# Mutational analysis of a minibinder against a dihydrolipoamide acetyltransferase

The target is a dihydrolipoamide acetyltransferase family protein from Gammaproteobacteria, possibly a single domain of it. The site addressed by the 68-residue minibinder spans several helical segments, neighboring strands and loops.

Target sequence: RSGGRAPTPARGAPGVVYGGGAGPPRPGGGRVHGGGGPLDCRPALGAAPSTREHLAPRATPAVRQFARQQGVELAGLSGSGPDGLITRADVEAAAQGARERFGGERLRGVRRSMALNMARSHAEVVPVTIYGDADLHRWKTARDPLIRLAQALAEACRAEPTLNAWFDGASLSLKLHERLDLGIAVDTPDGLFVPVLRDVGARSAEDLRAGMRRLREDVQARSIPPAEMLGATLTLSNFGTLFGRYANPVVVPPQVAILGAGGIRDEVVAWRGEMAIHPILPLSLSFDHRAATGGEAARFLKVLVNALEQPDG

Starting binder: MTYQEFYETFEENFSDDYEAFLEFLKEQIEKTDDPEMKEFYELLLEEVSYMGDLYPEFMYNFMRFFRR

Computed backbone of the complex, before any changes:
Amino acid sequence: RSGGRAPTPARGAPGVVYGGGAGPPRPGGGRVHGGGGPLDCRPALGAAPSTREHLAPRATPAVRQFARQQGVELAGLSGSGPDGLITRADVEAAAQGARERFGGERLRGVRRSMALNMARSHAEVVPVTIYGDADLHRWKTARDPLIRLAQALAEACRAEPTLNAWFDGASLSLKLHERLDLGIAVDTPDGLFVPVLRDVGARSAEDLRAGMRRLREDVQARSIPPAEMLGATLTLSNFGTLFGRYANPVVVPPQVAILGAGGIRDEVVAWRGEMAIHPILPLSLSFDHRAATGGEAARFLKVLVNALEQPDG
Amino acid sequence: MTYQEFYETFEENFSDDYEAFLEFLKEQIEKTDDPEMKEFYELLLEEVSYMGDLYPEFMYNFMRFFRR
Repeated sequence: RSGGRAPTPARGAPGVVYGGGAGPPRPGGGRVHGGGGPLDCRPALGAAPSTREHLAPRATPAVRQFARQQGVELAGLSGSGPDGLITRADVEAAAQGARERFGGERLRGVRRSMALNMARSHAEVVPVTIYGDADLHRWKTARDPLIRLAQALAEACRAEPTLNAWFDGASLSLKLHERLDLGIAVDTPDGLFVPVLRDVGARSAEDLRAGMRRLREDVQARSIPPAEMLGATLTLSNFGTLFGRYANPVVVPPQVAILGAGGIRDEVVAWRGEMAIHPILPLSLSFDHRAATGGEAARFLKVLVNALEQPDG
Repeated sequence: MTYQEFYETFEENFSDDYEAFLEFLKEQIEKTDDPEMKEFYELLLEEVSYMGDLYPEFMYNFMRFFRR
């Protein structure tokens, strides 16, 4: 049993920051513990009438979305509207009271929606990461491991299609994809972007290599069409080109899984009863356990590793 | 409509109303004559339809590259 199992990311911002397109971790913010609980958010509404507790707070969909945007919990909030309806003004007053207690600037607009939705998603997503190593001693060269990874991922997707899927937690719907459209994380000065290498399983190594080169060039030249960054069915984060062996890459919704590839390094291994030095590729597979079982993920990783361990040639 | 204008429209009108955003994308698919933009809207609608409340984060990060 591995003692090195990485913790489930506590505030696992879905994929966008650290996996499937995420940049380096933010300093000081840490993904381990994303802040304390809610602000002390007893509503700062004045002499609001006593409210009867309903099974759910009464608010229109627009006011509910505004409250989510403002980080205001409707439970326990007194509604000033007809029959205790919670109004936009009630939400604004509660948000103002929290700002006065906290003393900082509140997030607004899209940034606020992101923060609210990430907190909610963390409570619903069940991310799990498992790890493996691929022994690359049968490769003639270590050049261009991304193409070998893409090909091996396509094989693993055929063996375990559940990891090549989109999952919607609200409707509990799973869409299995017949082809692998592989998101390739690219770190740029402007952030992490995830162009999509289409239909990996149907393409030759030469075709994939040309496609990969074109995607990198287009991202660097800032000429990539936005459509080329949509529709990934699984994401590859090659963080090992920067540094590191294993990671807990964050699943990028609506995808079910993301693969992290660490840095290839020479390691001492036991080989046919003796010590040998082999190049080892560390792998980290993160998946949403609501959509895929541990058995499916383990079999996926096994097929992936076995494919990578074949000779390249 | 440029990608910058599209993001500004999203940020101003749709970042807090998921269903309205989906309907907006469906309308753009019907209205646009540009094959590239039509493909963009179609791919975006399909993927965003599986995101629920996570769509603002996706849009923010996805469109960063295309914003000025």

All structures and binding outcomes described here are predicted, and none has been measured. Each round mutates the best design so far, called the reference. Mutated residues always belong to the binder, and their contact partners to the target.

## Round 1: Tyr60 to Val, Phe62 to Gln

In binder helix 4, Tyr60 lies against target Val110, Arg111 and Met114, and Phe62 against Pro226, Met229 and Leu230. With Val60 and Gln62, the design is a poorer predicted binder. It adopts a different pose, with Val60 disengaged and Gln62 only grazing Val110, Ser113 and Leu192. Losing the ring from the nonpolar Pro226 patch is a plausible cause, although neither mutation is isolated.

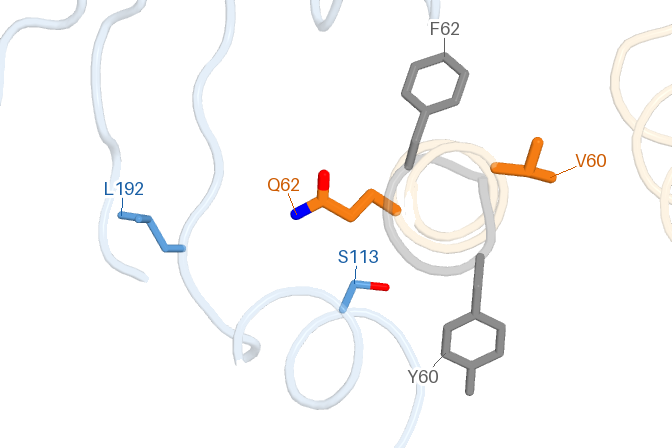
Phe62 to Gln and Tyr60 to Val near target Ser113 and Leu192, with the old binder laid onto the new pose (old side chains gray, new orange, target blue). In every panel, a dashed line is a polar contact in that particular model; the text follows the consensus of the predictions, so the two can differ.

## Round 2: Phe58 to Met, Tyr60 to Trp

Phe58 touches target Leu230, while Tyr60 covers Val110, Arg111 and Met114. The predicted effect of mutating both is neutral, and the reference stands. Met58 only brushes Leu230, and Trp60 keeps Arg111 and Met114, suggesting some latitude at these positions.

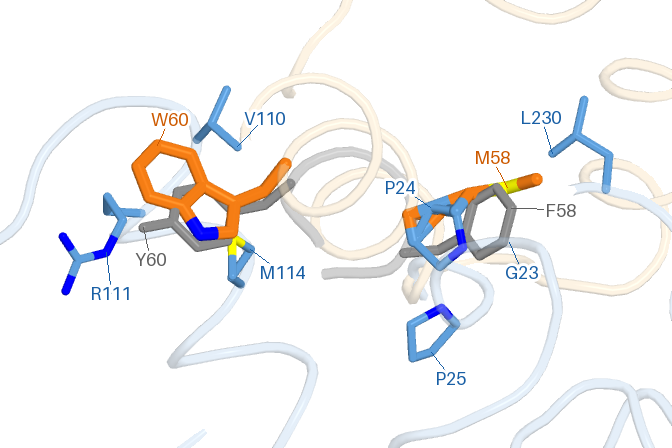
Tyr60 to Trp and Phe58 to Met, with target Val110, Arg111, Met114 and Leu230.

## Round 3: Asp16 to Ala, Asp53 to Ala

These loop aspartates make backbone hydrogen bonds, Asp16 to target Gln65 and Asp53 to Asn117, and Asp53 also forms a salt bridge with Arg120. Two alanines leave predicted binding about the same and are not retained. The Asn117 bond survives, while the lost Gln65 and Arg120 interactions appear dispensable.

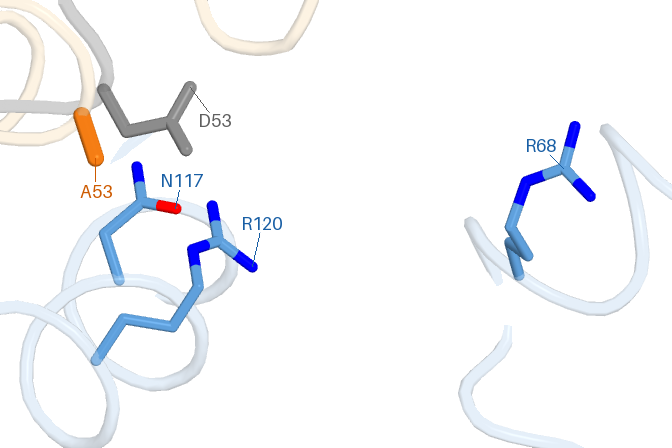
Asp53 to Ala, with target Arg68, Asn117 and Arg120.

## Round 4: Glu11 to Leu

Glu11, in helix 1, rests on target Val110. Leucine is computed to be neutral and is set aside. It meets the same valine, so greater hydrophobicity here seems to add little.

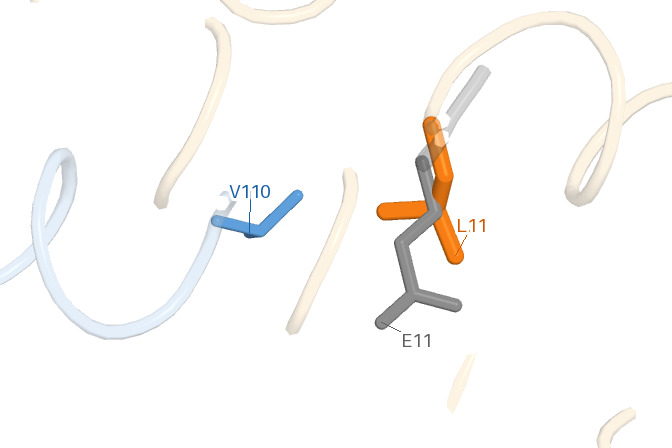
Glu11 to Leu beside target Val110.

## Round 5: Glu47 to Gln, Asp53 to Gly

Glu47, in helix 3, contacts target Trp166 and Pro254 and hydrogen-bonds to the Gly231 backbone; Asp53 engages Asn117 and Arg120. The double mutation is predicted to improve binding and becomes the reference.

Gln47 keeps Gly231 and Pro254, Gly53 keeps only the backbone bond to Asn117, and binder Phe65 loses several partners as the pose shifts. These contacts do not explain the gain. A neutral amide may be cheaper to bury than a carboxylate, but either mutation could be responsible.

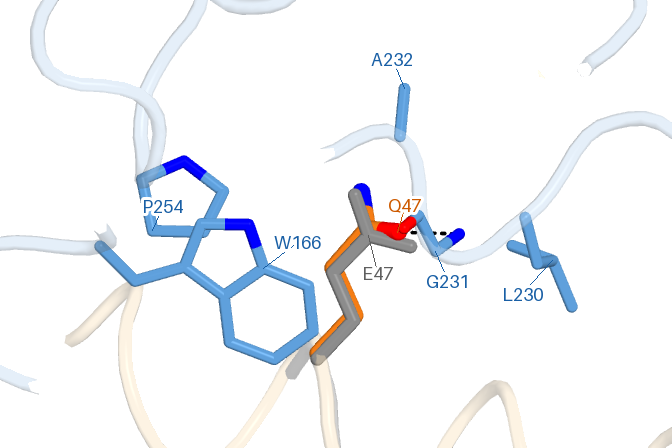
Glu47 to Gln, with target Trp166, Gly231 and Pro254.

## Round 6: Tyr50 to Trp

Tyr50, in helix 3, sits against target Trp166, Asp168, Lys175 and Pro254. Tryptophan gives a better predicted binder and is carried forward. It retains those partners and adds Phe167, Ser173 and Leu174, probably because the broader indole covers the target's strands more completely.

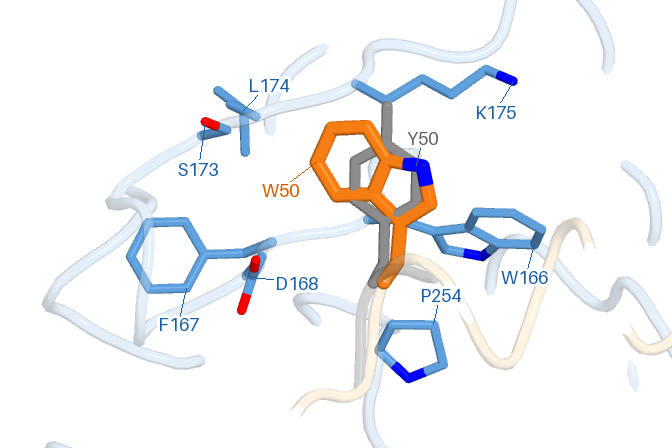
Tyr50 to Trp, with target Trp166 to Asp168, Ser173 to Lys175, and Pro254.

## Round 7: Glu11 to Ala, Arg68 to Lys

Glu11 touches target Val110, whereas the binder's terminal Arg68 has no persistent partner. Mutating them makes no appreciable predicted difference, so the reference is unchanged. Ala11 scarcely reaches Val110 and Lys68 stays free, implying that both positions are peripheral.

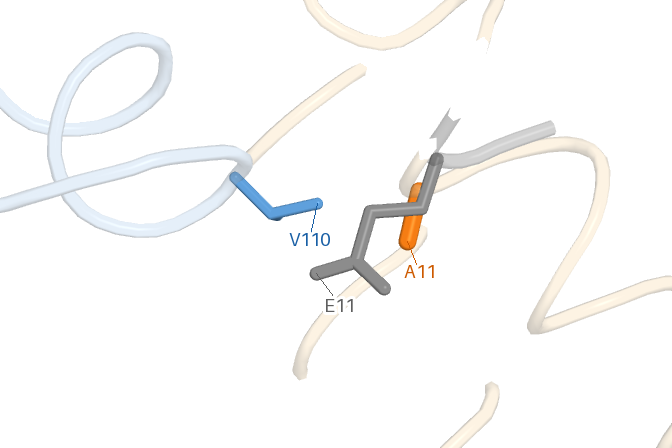
Glu11 to Ala beside target Val110.

## Round 8: Trp50 to Val

Trp50 spans the target strands around Trp166 and Lys175 and reaches Pro254. Valine is predicted to impair binding severely and is discarded. Only the Trp166 and Pro254 contacts remain. The order of tryptophan, then tyrosine, then valine suggests that this surface rewards a large, flat side chain.

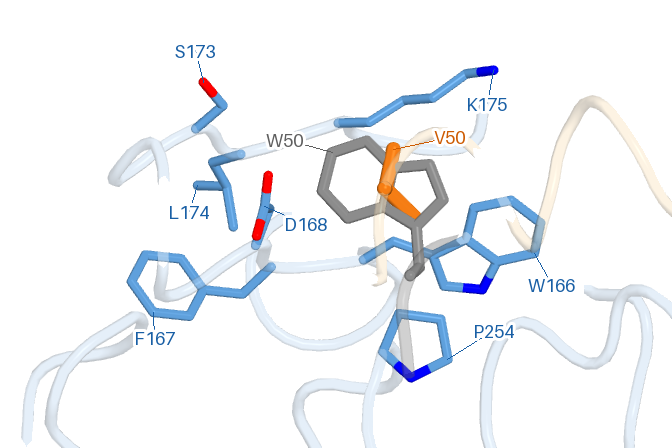
Trp50 to Val, with target residues including Trp166, Lys175 and Pro254.

## Round 9: Phe62 to Trp, Phe65 to Ser

Phe62 contacts target Pro226, Met229 and Leu230, and Phe65 meets Phe193. The predicted effect of the pair is strongly negative. Trp62 holds only Pro226, while Ser65 remains against Phe193. Poor fit of the larger ring and loss of aromatic surface at position 65 may both contribute.

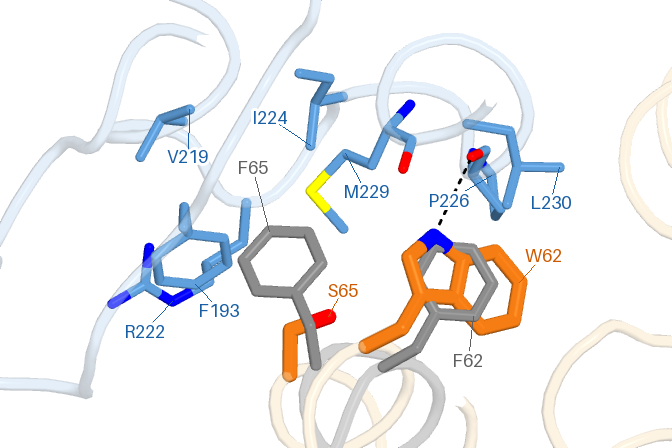
Phe65 to Ser and Phe62 to Trp, with target Phe193, Pro226, Met229 and Leu230.

## Round 10: Tyr60 to Asp, Phe66 to Tyr

Tyr60 now touches target Arg111 and Met114, and Phe66 lies on Pro225, Pro226 and Met229. The variant is computed to be about level with the reference, which stays. Asp60 has no lasting contact, while Tyr66 hydrogen-bonds to the Ile224 and Pro225 backbone. The loss and gain may cancel, or both may be small.

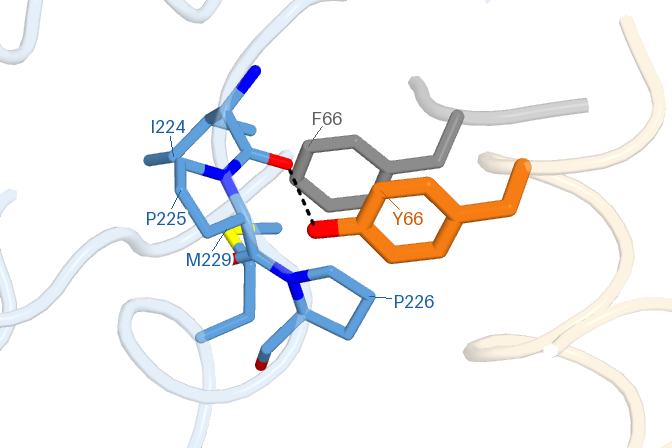
Phe66 to Tyr, with target Ile224, Pro225, Pro226 and Met229.

## Round 11: Phe40 to Ile, Gln47 to Met

In helix 3, Phe40 covers target Pro226 and Leu230, while Gln47 bonds to Gly231 and touches Pro254. Replacing both is computed to be unfavorable. Ile40 trades Leu230 for Ala227, and Met47 meets Trp166, Leu230 and Gly231 without the hydrogen bond. The new packing apparently fails to make up for that bond, the ring, or both.

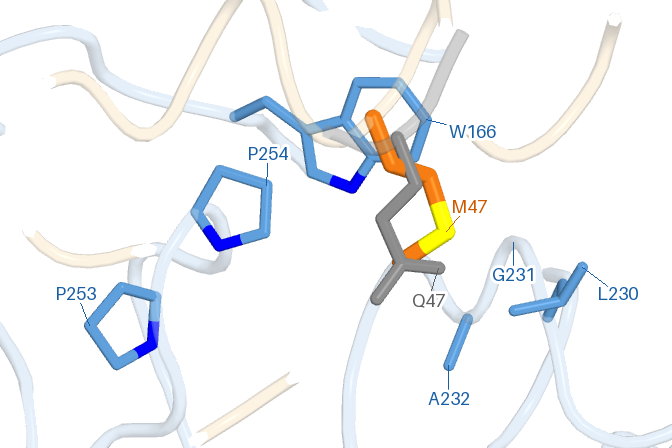
Gln47 to Met, with target Trp166, Leu230, Gly231 and Pro254.

## Round 12: Tyr3 to Val, Phe66 to Tyr

Tyr3, in helix 1, shares target Pro226 with Phe66, which also touches Pro225 and Met229. This variant is a poorer predicted binder. Val3 still reaches Pro226, and Tyr66 forms its backbone bonds but leaves Met229. Since Tyr66 is tolerated in round 10, the smaller Val3 or the combination is suspect.

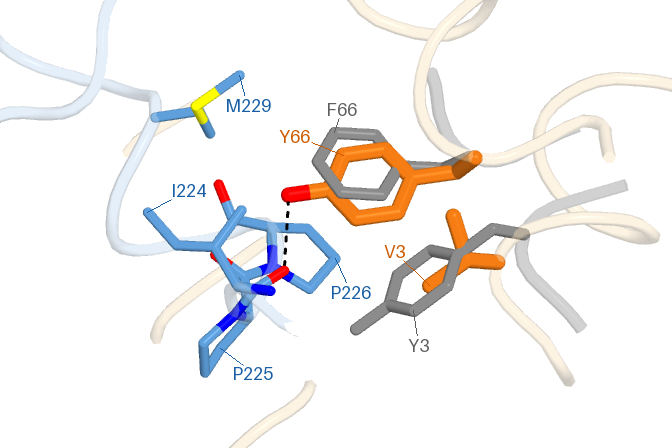
Phe66 to Tyr and Tyr3 to Val, with target Ile224, Pro225, Pro226 and Met229.

## Round 13: Leu44 to Met, Phe62 to Trp

Leu44 and Phe62 converge on target Leu230, with Phe62 also on Pro226 and Met229. The mutations are predicted to impair binding. Both new residues keep these partners, so their contacts offer no explanation. Trp62 also features in round 9, hinting that phenylalanine fits better.

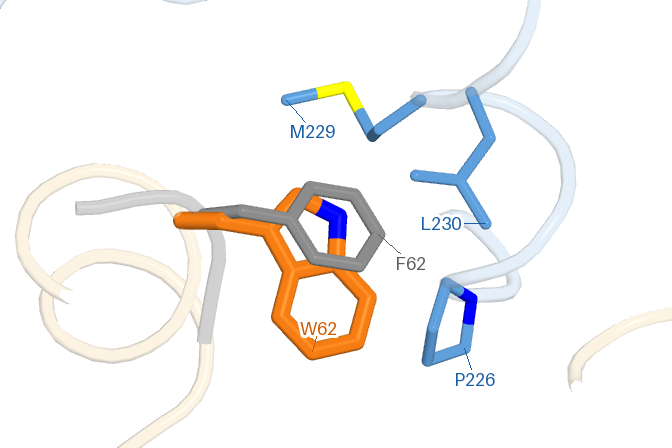
Phe62 to Trp, with target Pro226, Met229 and Leu230.

## Round 14: Glu57 to Ile, Phe66 to Tyr

Glu57, in helix 4, lies along target Met114 and Met118, and Phe66 along Pro225, Pro226 and Met229. The predicted effect is negative. Ile57 leaves the methionines for Asn117, and Tyr66 bonds to the Ile224 backbone but again loses Met229. Reduced methionine packing at either position could account for the result.

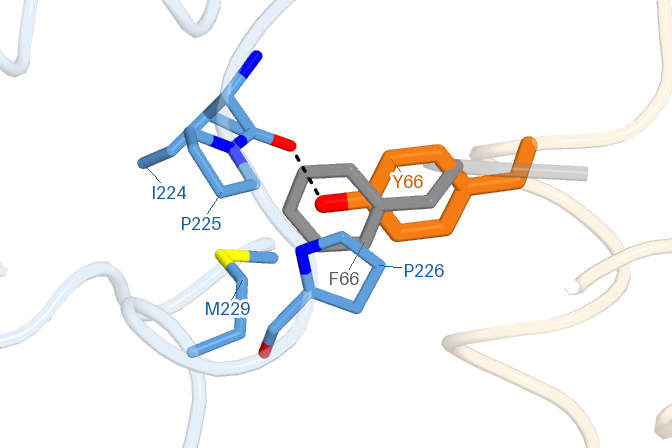
Phe66 to Tyr near target Ile224, Pro225, Pro226 and Met229.

## Round 15: Glu46 to Trp, Gln47 to Tyr

Glu46 touches target Trp166 and forms a salt bridge with Lys175, while Gln47 engages Gly231 and Pro254. Two aromatics here yield a far poorer predicted binder. The complex cannot be modelled reliably, so the new contacts are unknown. Crowding beside binder Trp50 and loss of the polar interactions are possible causes.

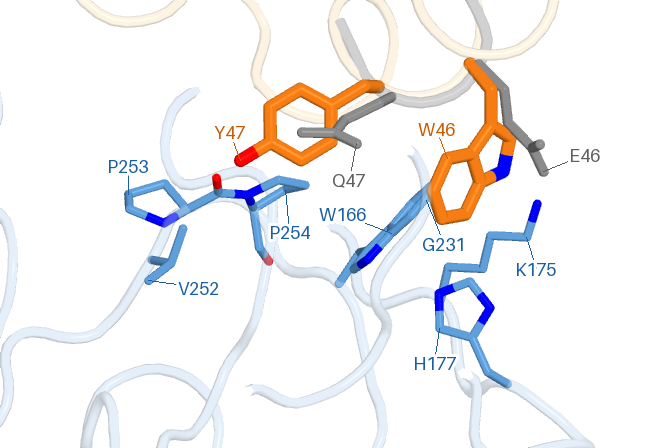
Gln47 to Tyr and Glu46 to Trp, laid onto the earlier design's pose, with target Trp166, Lys175, Gly231 and Pro254.

## Round 16: Leu54 to Asp

Leu54, early in helix 4, contacts target Ser121 and Pro253. Aspartate leaves predicted binding essentially unchanged, and the round 6 design remains the reference. Asp54 keeps Pro253, and tolerance of its charge suggests a partly solvated position.

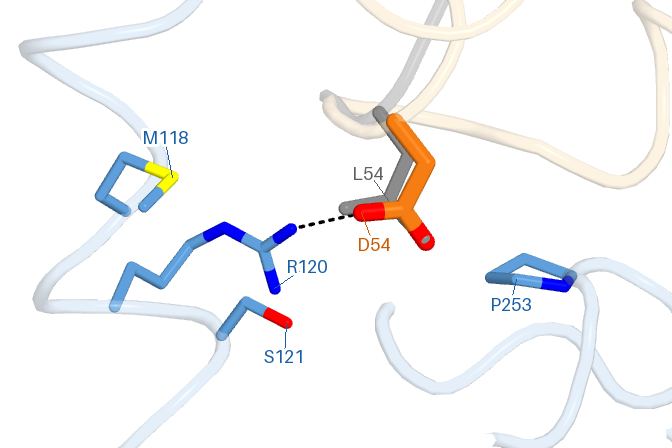
Leu54 to Asp, with target Met118, Arg120, Ser121 and Pro253.

## Round 17: Leu43 to Arg, Tyr60 to Arg

Leu43, in helix 3, rests on target Ala227 and Leu230, and Tyr60 on Arg111 and Met114. The two arginines are computed to be favorable and are adopted.

Arg43 preserves the leucine's contacts, hydrogen-bonds to the Ala227 backbone and forms a salt bridge with Glu228, although it also lies against the like-charged Arg198. Arg60 merely approaches target Arg68, another positive charge. Arg43, with its aliphatic stem and charged tip, is the likelier contributor, but it is not tested alone.

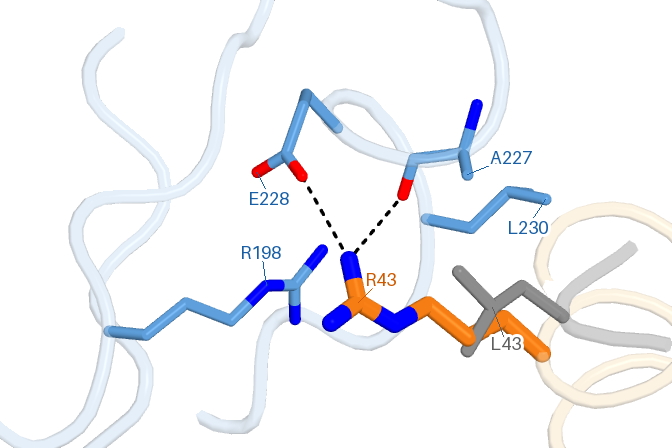
Leu43 to Arg, with target Arg198, Ala227, Glu228 and Leu230.

## The resulting design

The best design comes from round 17 and carries Leu43 to Arg, Glu47 to Gln, Tyr50 to Trp, Asp53 to Gly and Tyr60 to Arg. It is a far better predicted binder than the start, with a confidently modelled interface.

Final binder: MTYQEFYETFEENFSDDYEAFLEFLKEQIEKTDDPEMKEFYERLLEQVSWMGGLYPEFMRNFMRFFRR

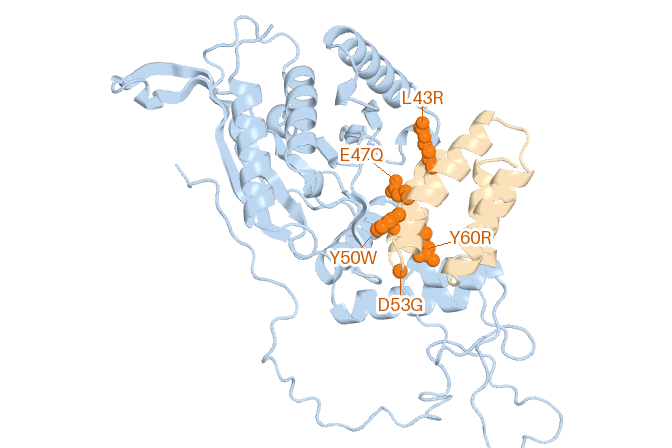
The final complex, with the target pale blue, the binder pale orange and side chains that differ from the start as orange spheres.

## What the target asks of a binder

The predictions favor an interface carried by binder helices 3 and 4. The clearest preference is a broad aromatic at position 50, where tryptophan covers the target strands around Trp166. Nearby, they favor a hydrogen-bonding glutamine at 47 for the target's Gly231 backbone, and an arginine at 43 that reaches target Glu228 while still covering Leu230. The target's Pro226, Met229 and Leu230 patch appears best served by binder Tyr3, Phe40, Leu44, Phe62 and Phe66, with Phe65 on target Phe193. Except at position 50, these preferences rest on paired mutations.

Binder positions 11, 16, 53, 54, 58, 60 and 68 appear more permissive. The predictions disfavor a small residue at 50, bulky aromatics at 46 and 47 together, and combinations that put glutamine or tryptophan at 62 or remove the hydrogen bond at 47. Added backbone bonds from a tyrosine at 66 bring no predicted gain in any pairing tried.